Substitutions in a minibinder against a YdhG-like protein

The starting design is a helical minibinder of 63 residues, and the prediction finds no settled way for it to sit on its target, a YdhG-like domain-containing protein from Nocardia wallacei. Nobody has measured binding here: every structure and outcome is computed.

Target sequence: MDQDPIKTFLDGLTPQTRPVAERAVAVIATHRRFDAGIRWRQLTFAVDNDFDHWICAVAATANRVSVAFHFGALLDDHRNVFDKATAKFVRRISAESAHDIDGEAIDDLLAQAVTALPRFREATSR

Starting design: RSELDRLTEEAMDRFADSGADPDDINAFRAAFRRAVENRGLKLSDPRVRRVFRRLADLYFVPP

Modelled complex:
Amino acid sequence: MDQDPIKTFLDGLTPQTRPVAERAVAVIATHRRFDAGIRWRQLTFAVDNDFDHWICAVAATANRVSVAFHFGALLDDHRNVFDKATAKFVRRISAESAHDIDGEAIDDLLAQAVTALPRFREATSR
Amino acid sequence: RSELDRLTEEAMDRFADSGADPDDINAFRAAFRRAVENRGLKLSDPRVRRVFRRLADLYFVPP
């Protein structure tokens, strides 16, 4: 069996959501070489193989793609792309079309997330 | 892998399989209860309740 979680995830999507997810994945994969895996039915990206403190994850429902930032609350959302949320750490970007994917925003948030990772590890180990 | 880590993975897998919106804490609570019961744990166990609260705080809107 192939061990390409990105291809596996994208191949399982509907024709409606696949191009949206492909756009999001392209932005994420262009940013850097993350470790990737499927966890909780989501395409999950991590550094140092640390899936307990994953950076972001891509999920799809019937008509929508979500990009979740595990500790999005620690990031500055300069382009105001996060959905409103009150969860302690996780923040999500919802998209129904590829035009809803702000690549510049995601690239910035990813850079911040990698930098903030040690602080998130400390905050969740207590 | 601790028993509580396995509980977490089963609860999140059951929640994902339910098809509910990622923010639906009530659907998550139902999936979590099922995972607790399947693993022979008790919802009254303080360690189990702390796992629920941690996951709810990290991933869901508080009730």
């Amino acid at each position: 069996m192939d061990q390409d979680p990105i291809k596996t995830f994208l191949d399982g999507l509907t024709p409606q959501t696949r191009p949206v997810a492909e756009r999001a994945v392209a932005v994420i994969a262009t940013h850097r070489r993350f470790d990737a895996g499927i966890r909780w039915r989501q395409l999950t990206f991590a550094v140092d193989n640390d899936f307990d403190h994953w950076i972001c994850a891509v999920a799809a429902t019937a008509n929508r793609v979500s990009v979740a930032f595990h500790f999005g609350a620690l990031l500055d959302d300069h382009r105001n792309v996060f959905d409103k949320a009150t969860a302690k750490f996780v923040r999500r970007i919802s998209a129904e079309s590829a035009h809803d994917i702000d690549g510049e925003a995601i690239d910035d948030l990813l850079a911040q997330a990698v930098t903030a990772l040690p602080r998130f590890r400390e905050a969740t180990s207590r | 892998r601790s028993e509580l880590d396995r509980l977490t993975e089963e609860a999140m897998d059951r929640f994902a399989d339910s098809g509910a919106d990622p923010d639906d804490i009530n659907a998550f609570r139902a999936a979590f209860r099922r995972a607790v019961e399947n693993r022979g744990l008790k919802l009254s166990d303080p360690r189990v309740r702390r796992v629920f609260r941690r996951l709810a705080d990290l991933y869901f809107v508080p009730p």

Each variant is made from the running best, initially the starting design, and compared with it. All substitutions are in the binder.

1. Q: Binder Arg54, in helix 3, and Pro62, in the C-terminal loop, have no assignable contacts. Does R54E with P62L favour binding or disfavour it? A: Disfavours it, the prediction says. This variant also lacks a reliable position on the target, so we cannot tell whether the charge reversal, the leucine or both are responsible.

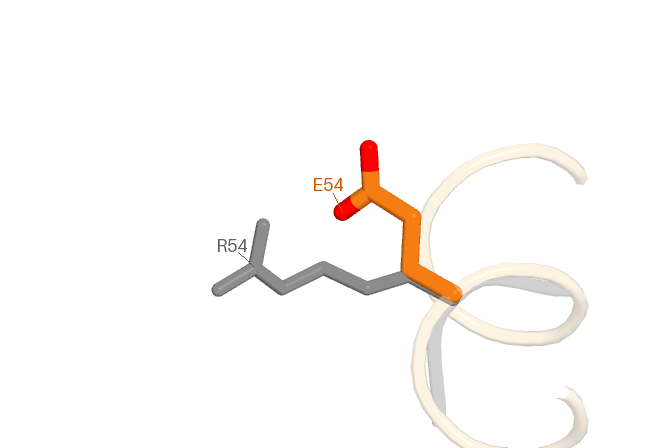
R54E, with the old binder laid onto the new pose, the old side chain gray and the new one orange; target residues, otherwise blue, are too distant to be drawn. Dashes in these pictures mark polar contacts in a single prediction; some don't hold up in repeat predictions, and the text doesn't count them.

2. Q: Binder Met12 and Asp17 lie in helix 1, with no known partners. Does M12Y with D17E reduce binding to the target? A: Yes, it reduces predicted binding. Both side chains grow, but neither can be placed with confidence, so contacts offer no explanation.

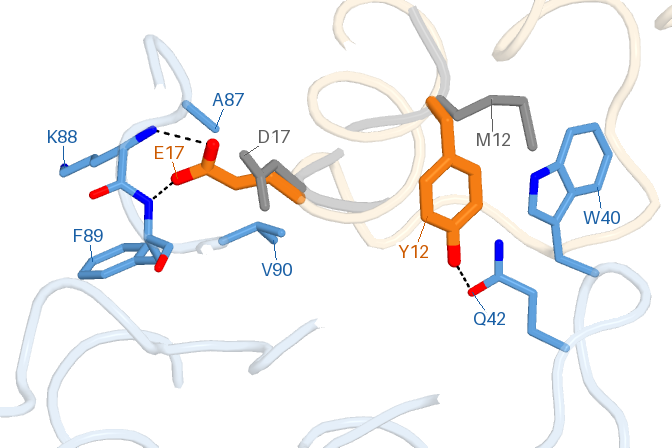
M12Y and D17E, with the old binder laid onto the new pose, beside target Trp40, Gln42 and Ala87 to Val90.

3. Q: Binder Glu9, also in helix 1, has no established contact. Would E9P leave the binder binding any differently from the running best? A: Yes, more weakly, as modelled. The complex remains uncertain. Proline lacks the backbone NH that helical hydrogen bonding uses, so it may disturb helix 1.

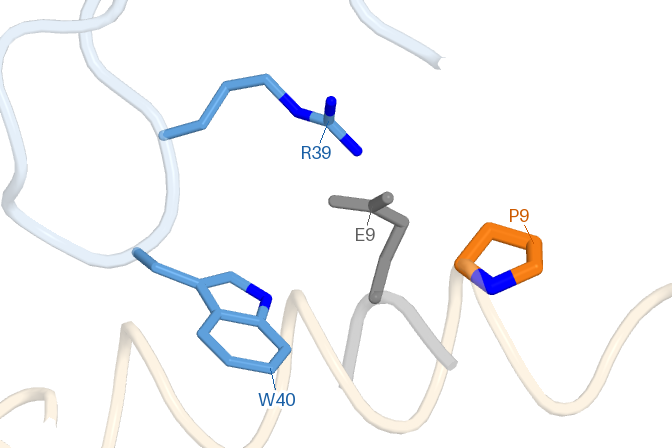
E9P with target Arg39 and Trp40.

4. Q: Take binder Asp17 alone, still without a defined partner. Is D17E expected to be affinity-enhancing or affinity-reducing? A: Expected to be neither. Glu17 rests against target Arg41 and forms a salt bridge with it, yet this attractive pairing brings no clear gain and is not kept. The result suggests that the loss in variant 2 involves M12Y, alone or in combination.

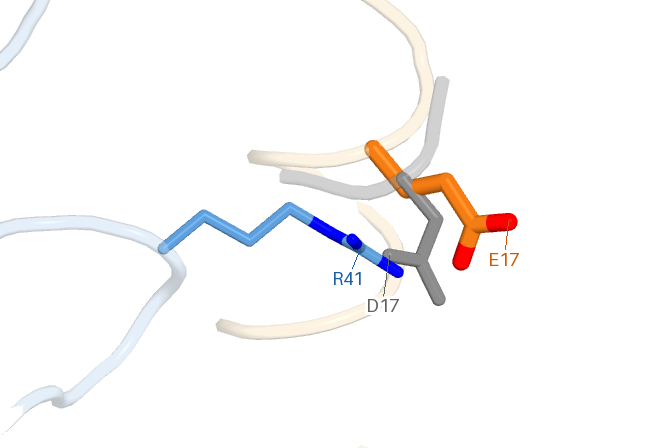
D17E with target Arg41.

5. Q: Binder Tyr59 sits in helix 3, its contacts unresolved. Does Y59F favour binding or disfavour it? A: Disfavours it, by the computation. Phe59 has no dependable placement. Since only the hydroxyl is removed, we might infer that this group is useful, perhaps for hydrogen bonding.

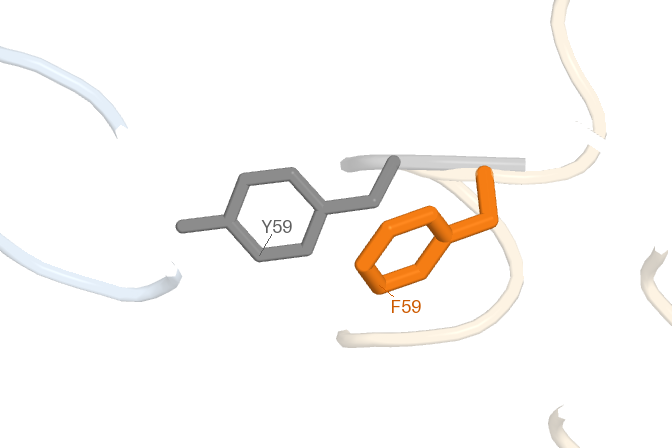
Y59F, with the old binder laid onto the new pose and no target residue near enough to draw.

6. Q: Return to binder Arg54 in helix 3, whose partners are unknown. Does R54S reduce binding to the target? A: Yes, it is predicted to, and no trustworthy contacts emerge. Both variants that remove this arginine fare worse, so its positive charge may matter, although the first also changes Pro62.

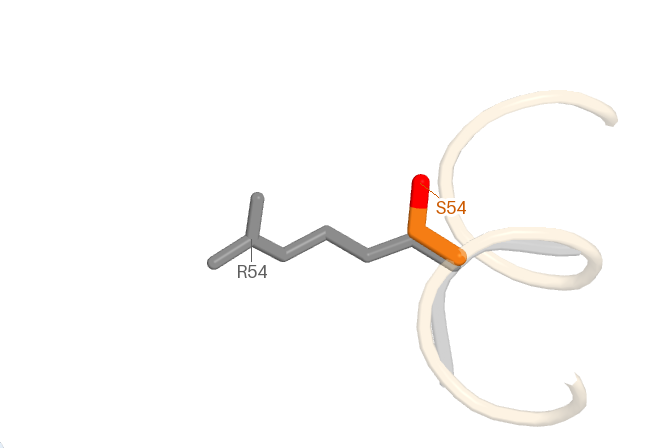
R54S, with the old binder overlaid on the new pose and no target residue within drawing distance.

7. Q: Binder Pro62, in the terminal loop, has no identified contact. Would P62D leave the binder binding any differently from the running best? A: No, essentially no differently in the prediction. The binder still finds no definite seat, so an acid here seems insufficient to anchor it. The starting design stays.

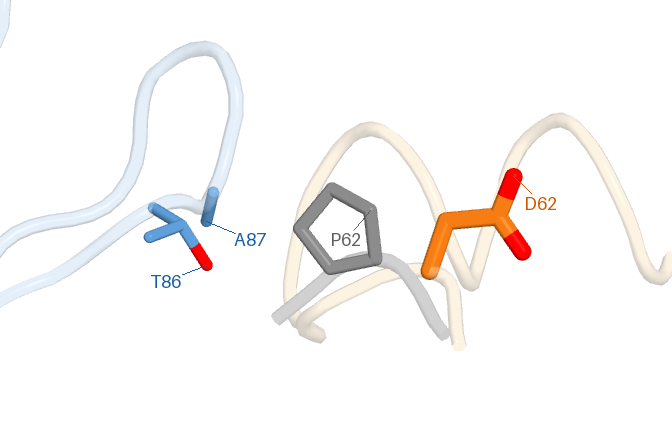
P62D with target Thr86 and Ala87.

8. Q: Binder Val61 is as unplaced as its loop neighbour Pro62. Is V61G with P62E expected to enhance affinity or reduce it? A: Expected to reduce it. There are no reliable contacts to consult. Adding glycine while removing proline may loosen the tail, but the two effects cannot be separated.

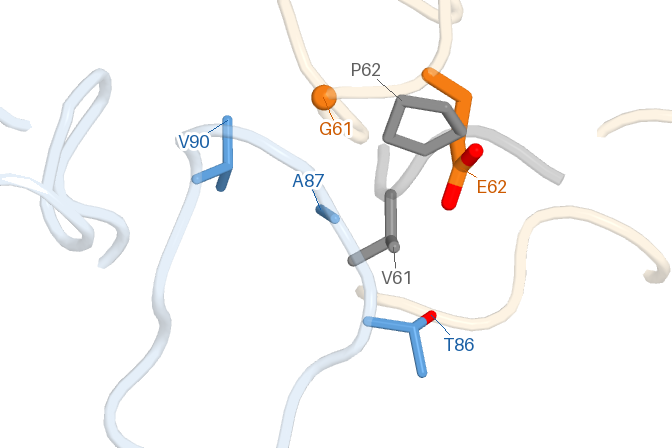
V61G and P62E, with the old binder laid onto the new pose, beside target Thr86, Ala87 and Val90.

9. Q: Stay with binder Pro62, its contacts still undefined. Does P62V favour binding or disfavour it? A: Neither, it seems from the modelling. Val62 only grazes target Thr86, probably burying too little surface to matter, and it is not carried forward.

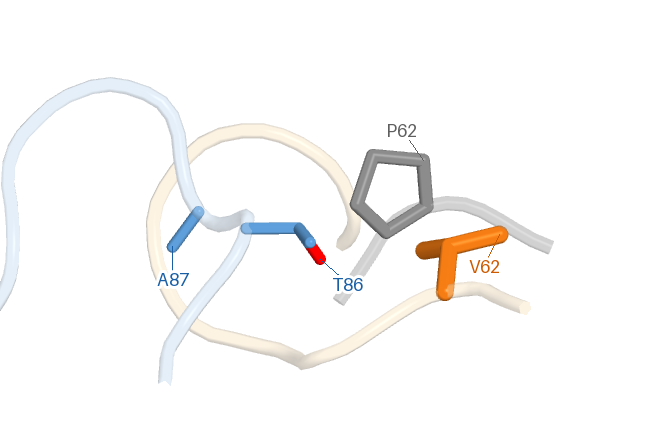
P62V with target Thr86 and Ala87.

10. Q: Binder Ala16, in helix 1, has no assigned partner. Does A16L reduce binding to the target? A: Yes, computed binding falls. Leucine suits helices, so its extra bulk is a likelier cause than a broken helix, though without a credible complex this is a guess.

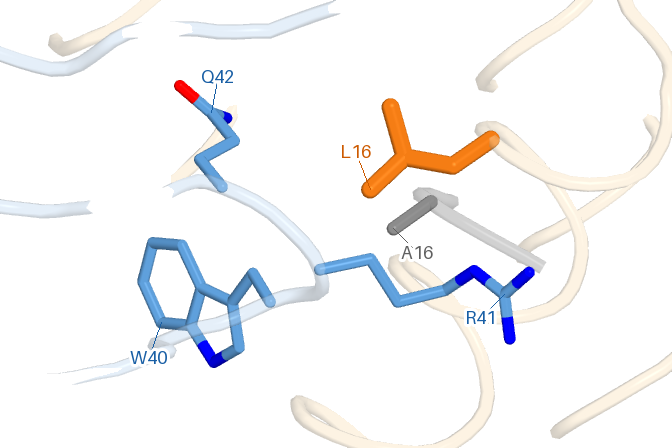
A16L with target Trp40, Arg41 and Gln42.

11. Q: Binder Asp23 and Val61 occupy separate loops, neither with established contacts. Would D23G with V61D leave the binder binding any differently from the running best? A: Yes, more strongly, as predicted, and this variant becomes the running best. Gly23 brushes target Arg92, while Asp61 hydrogen-bonds to the backbone of target Thr86. Loops often expose backbone NH groups that a carboxylate can engage and valine cannot. That is a plausible anchor, but the substitutions arrive together, so neither can take sole credit.

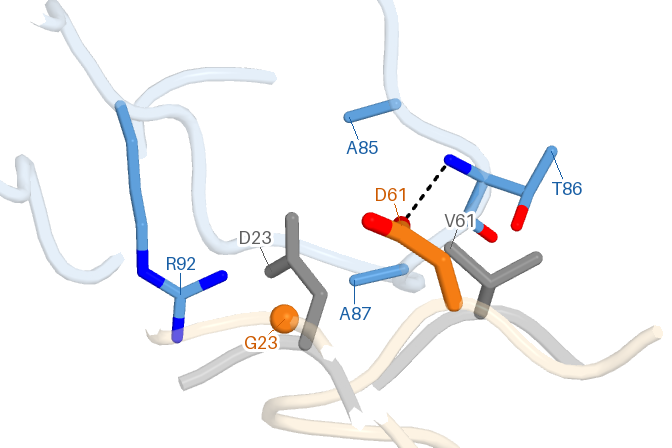
V61D and D23G with target Ala85, Thr86, Ala87 and Arg92.

12. Q: Binder Leu58, in helix 3, lies against target Phe89. Is L58M expected to be affinity-enhancing or affinity-reducing? A: Expected to be enhancing, and it joins the running best. Met58 keeps the contact with Phe89 and also reaches Phe120 in a target helix. Methionine is longer, unbranched and flexible, and its sulfur interacts well with aromatic rings, which probably suits it to this pair of phenylalanines.

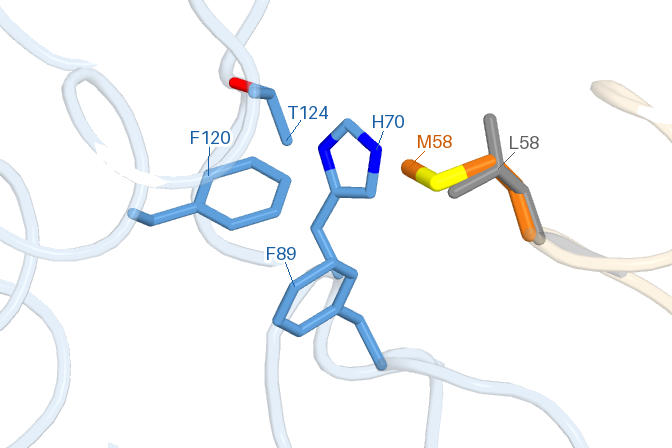
L58M with target His70, Phe89, Phe120 and Thr124.

13. Q: Binder Asp17 now forms a salt bridge with target Arg41. Does D17E favour binding or disfavour it here? A: Disfavours it, according to the prediction. Glu17 keeps the bridge and adds packing against Arg41, so the contacts do not explain the loss. The same substitution is neutral in variant 4; perhaps the extra length becomes a cost only once the binder is held elsewhere.

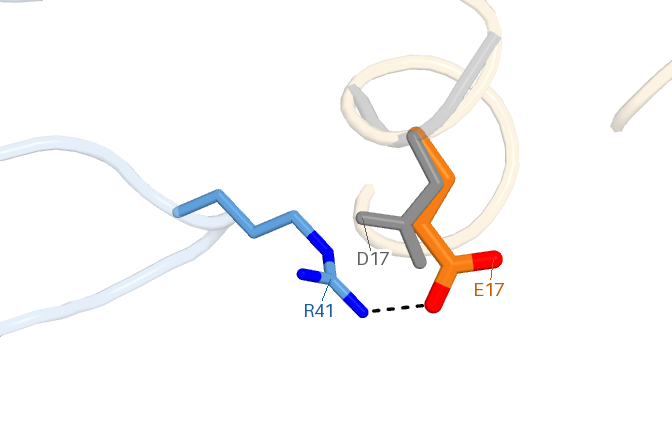
D17E beside target Arg41.

14. Q: Binder Asp17 pairs with target Arg41, and binder Asp61 now hydrogen-bonds to the backbone of target Thr86 and Ala87. Does D17E with D61P reduce binding to the target? A: Yes, predicted binding drops sharply. The binder no longer has a convincing position. D17E alone costs less, which points to an added penalty from Pro61, whose side chain cannot make those hydrogen bonds and also restricts the loop.

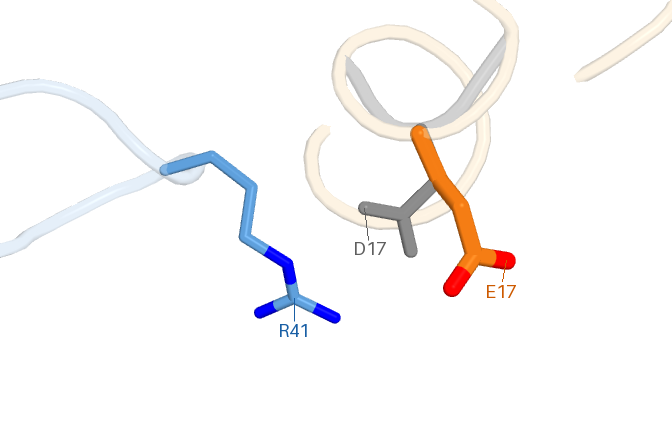
D17E and target Arg41, with the variant laid onto the earlier design's pose.

15. Q: Consider binder Asp61 alone, bonded to that same target backbone. Would D61H leave the binder binding any differently from the running best? A: Yes, far more weakly, as computed. His61 merely skims target Thr86 and Ala87. New packing appears, from binder Met58 to target His70 and from binder Tyr59 to target Val90, but does not compensate. The likely lesson is that this target loop prefers a compact, charged hydrogen-bond acceptor to a larger, mostly neutral ring.

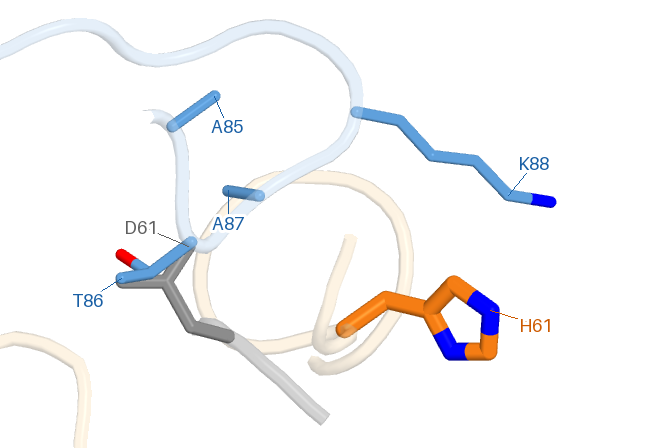
D61H with target Ala85, Thr86, Ala87 and Lys88.

16. Q: Binder Asp57, in helix 3, shares a hydrogen bond with target Lys88, backbone to backbone. Is D57P expected to enhance affinity or reduce it? A: Expected to reduce it greatly. No well-defined complex survives. Proline probably distorts the helix and displaces the backbone that meets Lys88, so even a main-chain contact can depend on the choice of residue.

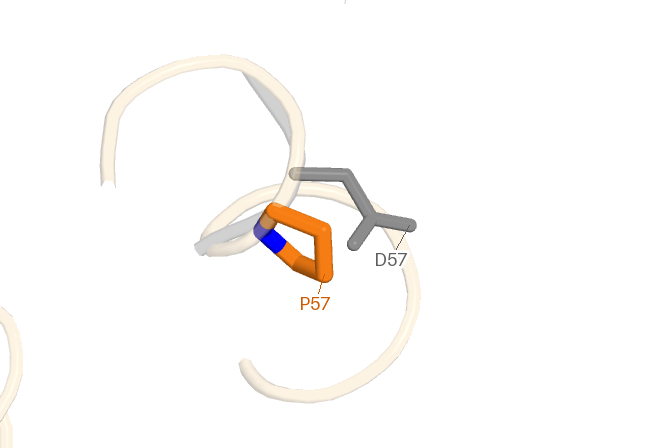
D57P, with the variant laid onto the earlier design's pose and no target residue close enough to show.

17. Q: Binder Pro62 now lightly touches target Thr86. Does P62D favour binding or disfavour it here? A: Favours it strongly in the prediction, and the variant becomes the running best. Asp62 hydrogen-bonds to Thr86 through its own backbone, and binder Asp61 gains packing against target Ala85. Replacing proline frees a backbone NH and may let the tail settle closer. Since P62D makes little difference in variant 7, the benefit probably depends on the substitutions kept since then, perhaps with Asp61 positioning the tail.

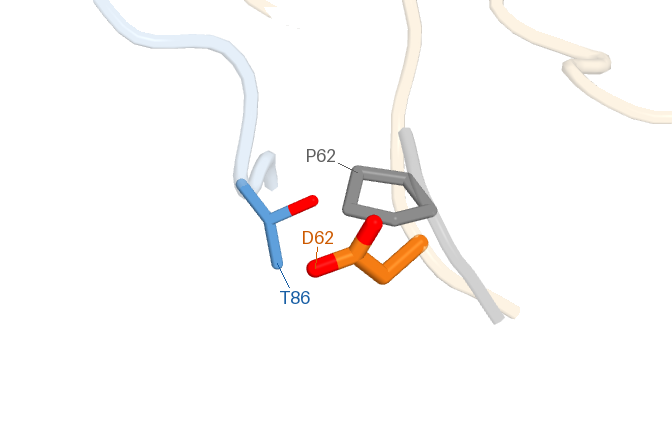
P62D with target Thr86.

18. Q: Binder Phe60, in the terminal loop, makes only glancing contact with target Thr86 and Ala87. Does F60Q reduce binding to the target? A: Yes, modelled binding falls steeply, and the binder's placement becomes uncertain. Such light contacts do not account for so large a loss. The ring may instead support the binder's own structure, holding the tail in a way that polar glutamine cannot.

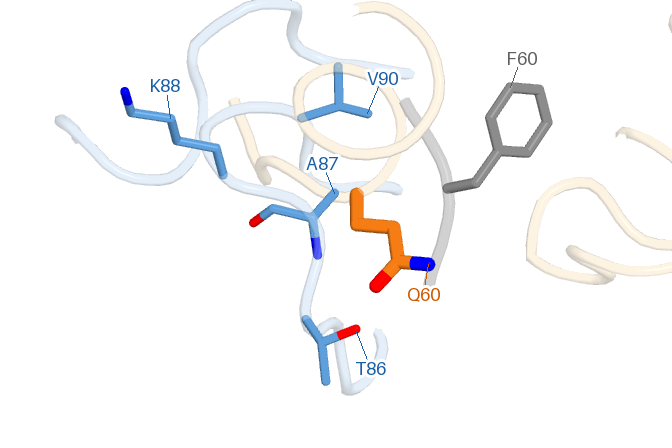
F60Q, with the variant laid onto the earlier design's pose, beside target Thr86, Ala87, Lys88 and Val90.

The best design overall is variant 17, which carries D23G, L58M, V61D and P62D. It is predicted to bind far better than the starting design, through a confidently modelled interface.

Final design: RSELDRLTEEAMDRFADSGADPGDINAFRAAFRRAVENRGLKLSDPRVRRVFRRLADMYFDDP

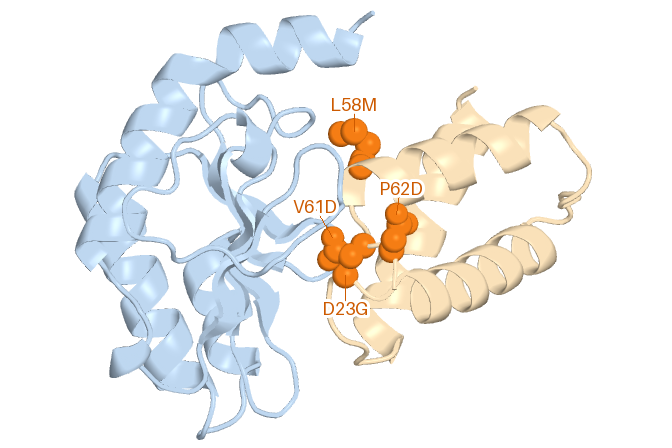
The whole final complex, with the target pale blue, the binder pale orange and the side chains that differ from the start as orange spheres.

So what does this target want? The predictions favour a binder that follows the target loop from Ala85 to Val90 with hydrogen bonds involving the backbone. Binder Asp61 supplies a short carboxylate for the backbone of Thr86 and Ala87. With it in place, aspartate is preferred over proline at binder position 62, whose backbone meets Thr86, while the backbone of binder Asp57 meets Lys88.

Next to these bonds, the predictions favour hydrophobic and aromatic packing. Flexible binder Met58 spans target Phe89 and Phe120. Binder Tyr59 lies against target Trp40, His70 and Val90, hydrogen-bonding to His70 and, through its backbone, to target Arg92, on which binder Pro22 also rests. Gly23 is retained in the binder, but its separate value is untested.

On helix 1, the favoured design offers acids to the target's arginines. Binder Glu9 pairs with Arg39 and hydrogen-bonds to target Trp40, while binder Asp13 and Asp17 pair with Arg41. Binder Met12 and Ala16 sit against target Trp40 and Arg41, respectively.

In the binder, the predictions argue against proline at 9, 57 or 61, histidine at 61, larger side chains at 16, 17 and probably 12, and giving up Arg54, the Tyr59 hydroxyl or the Phe60 ring. They also favour revisiting a neutral substitution once the binder has a defined seat, since it can then turn either way.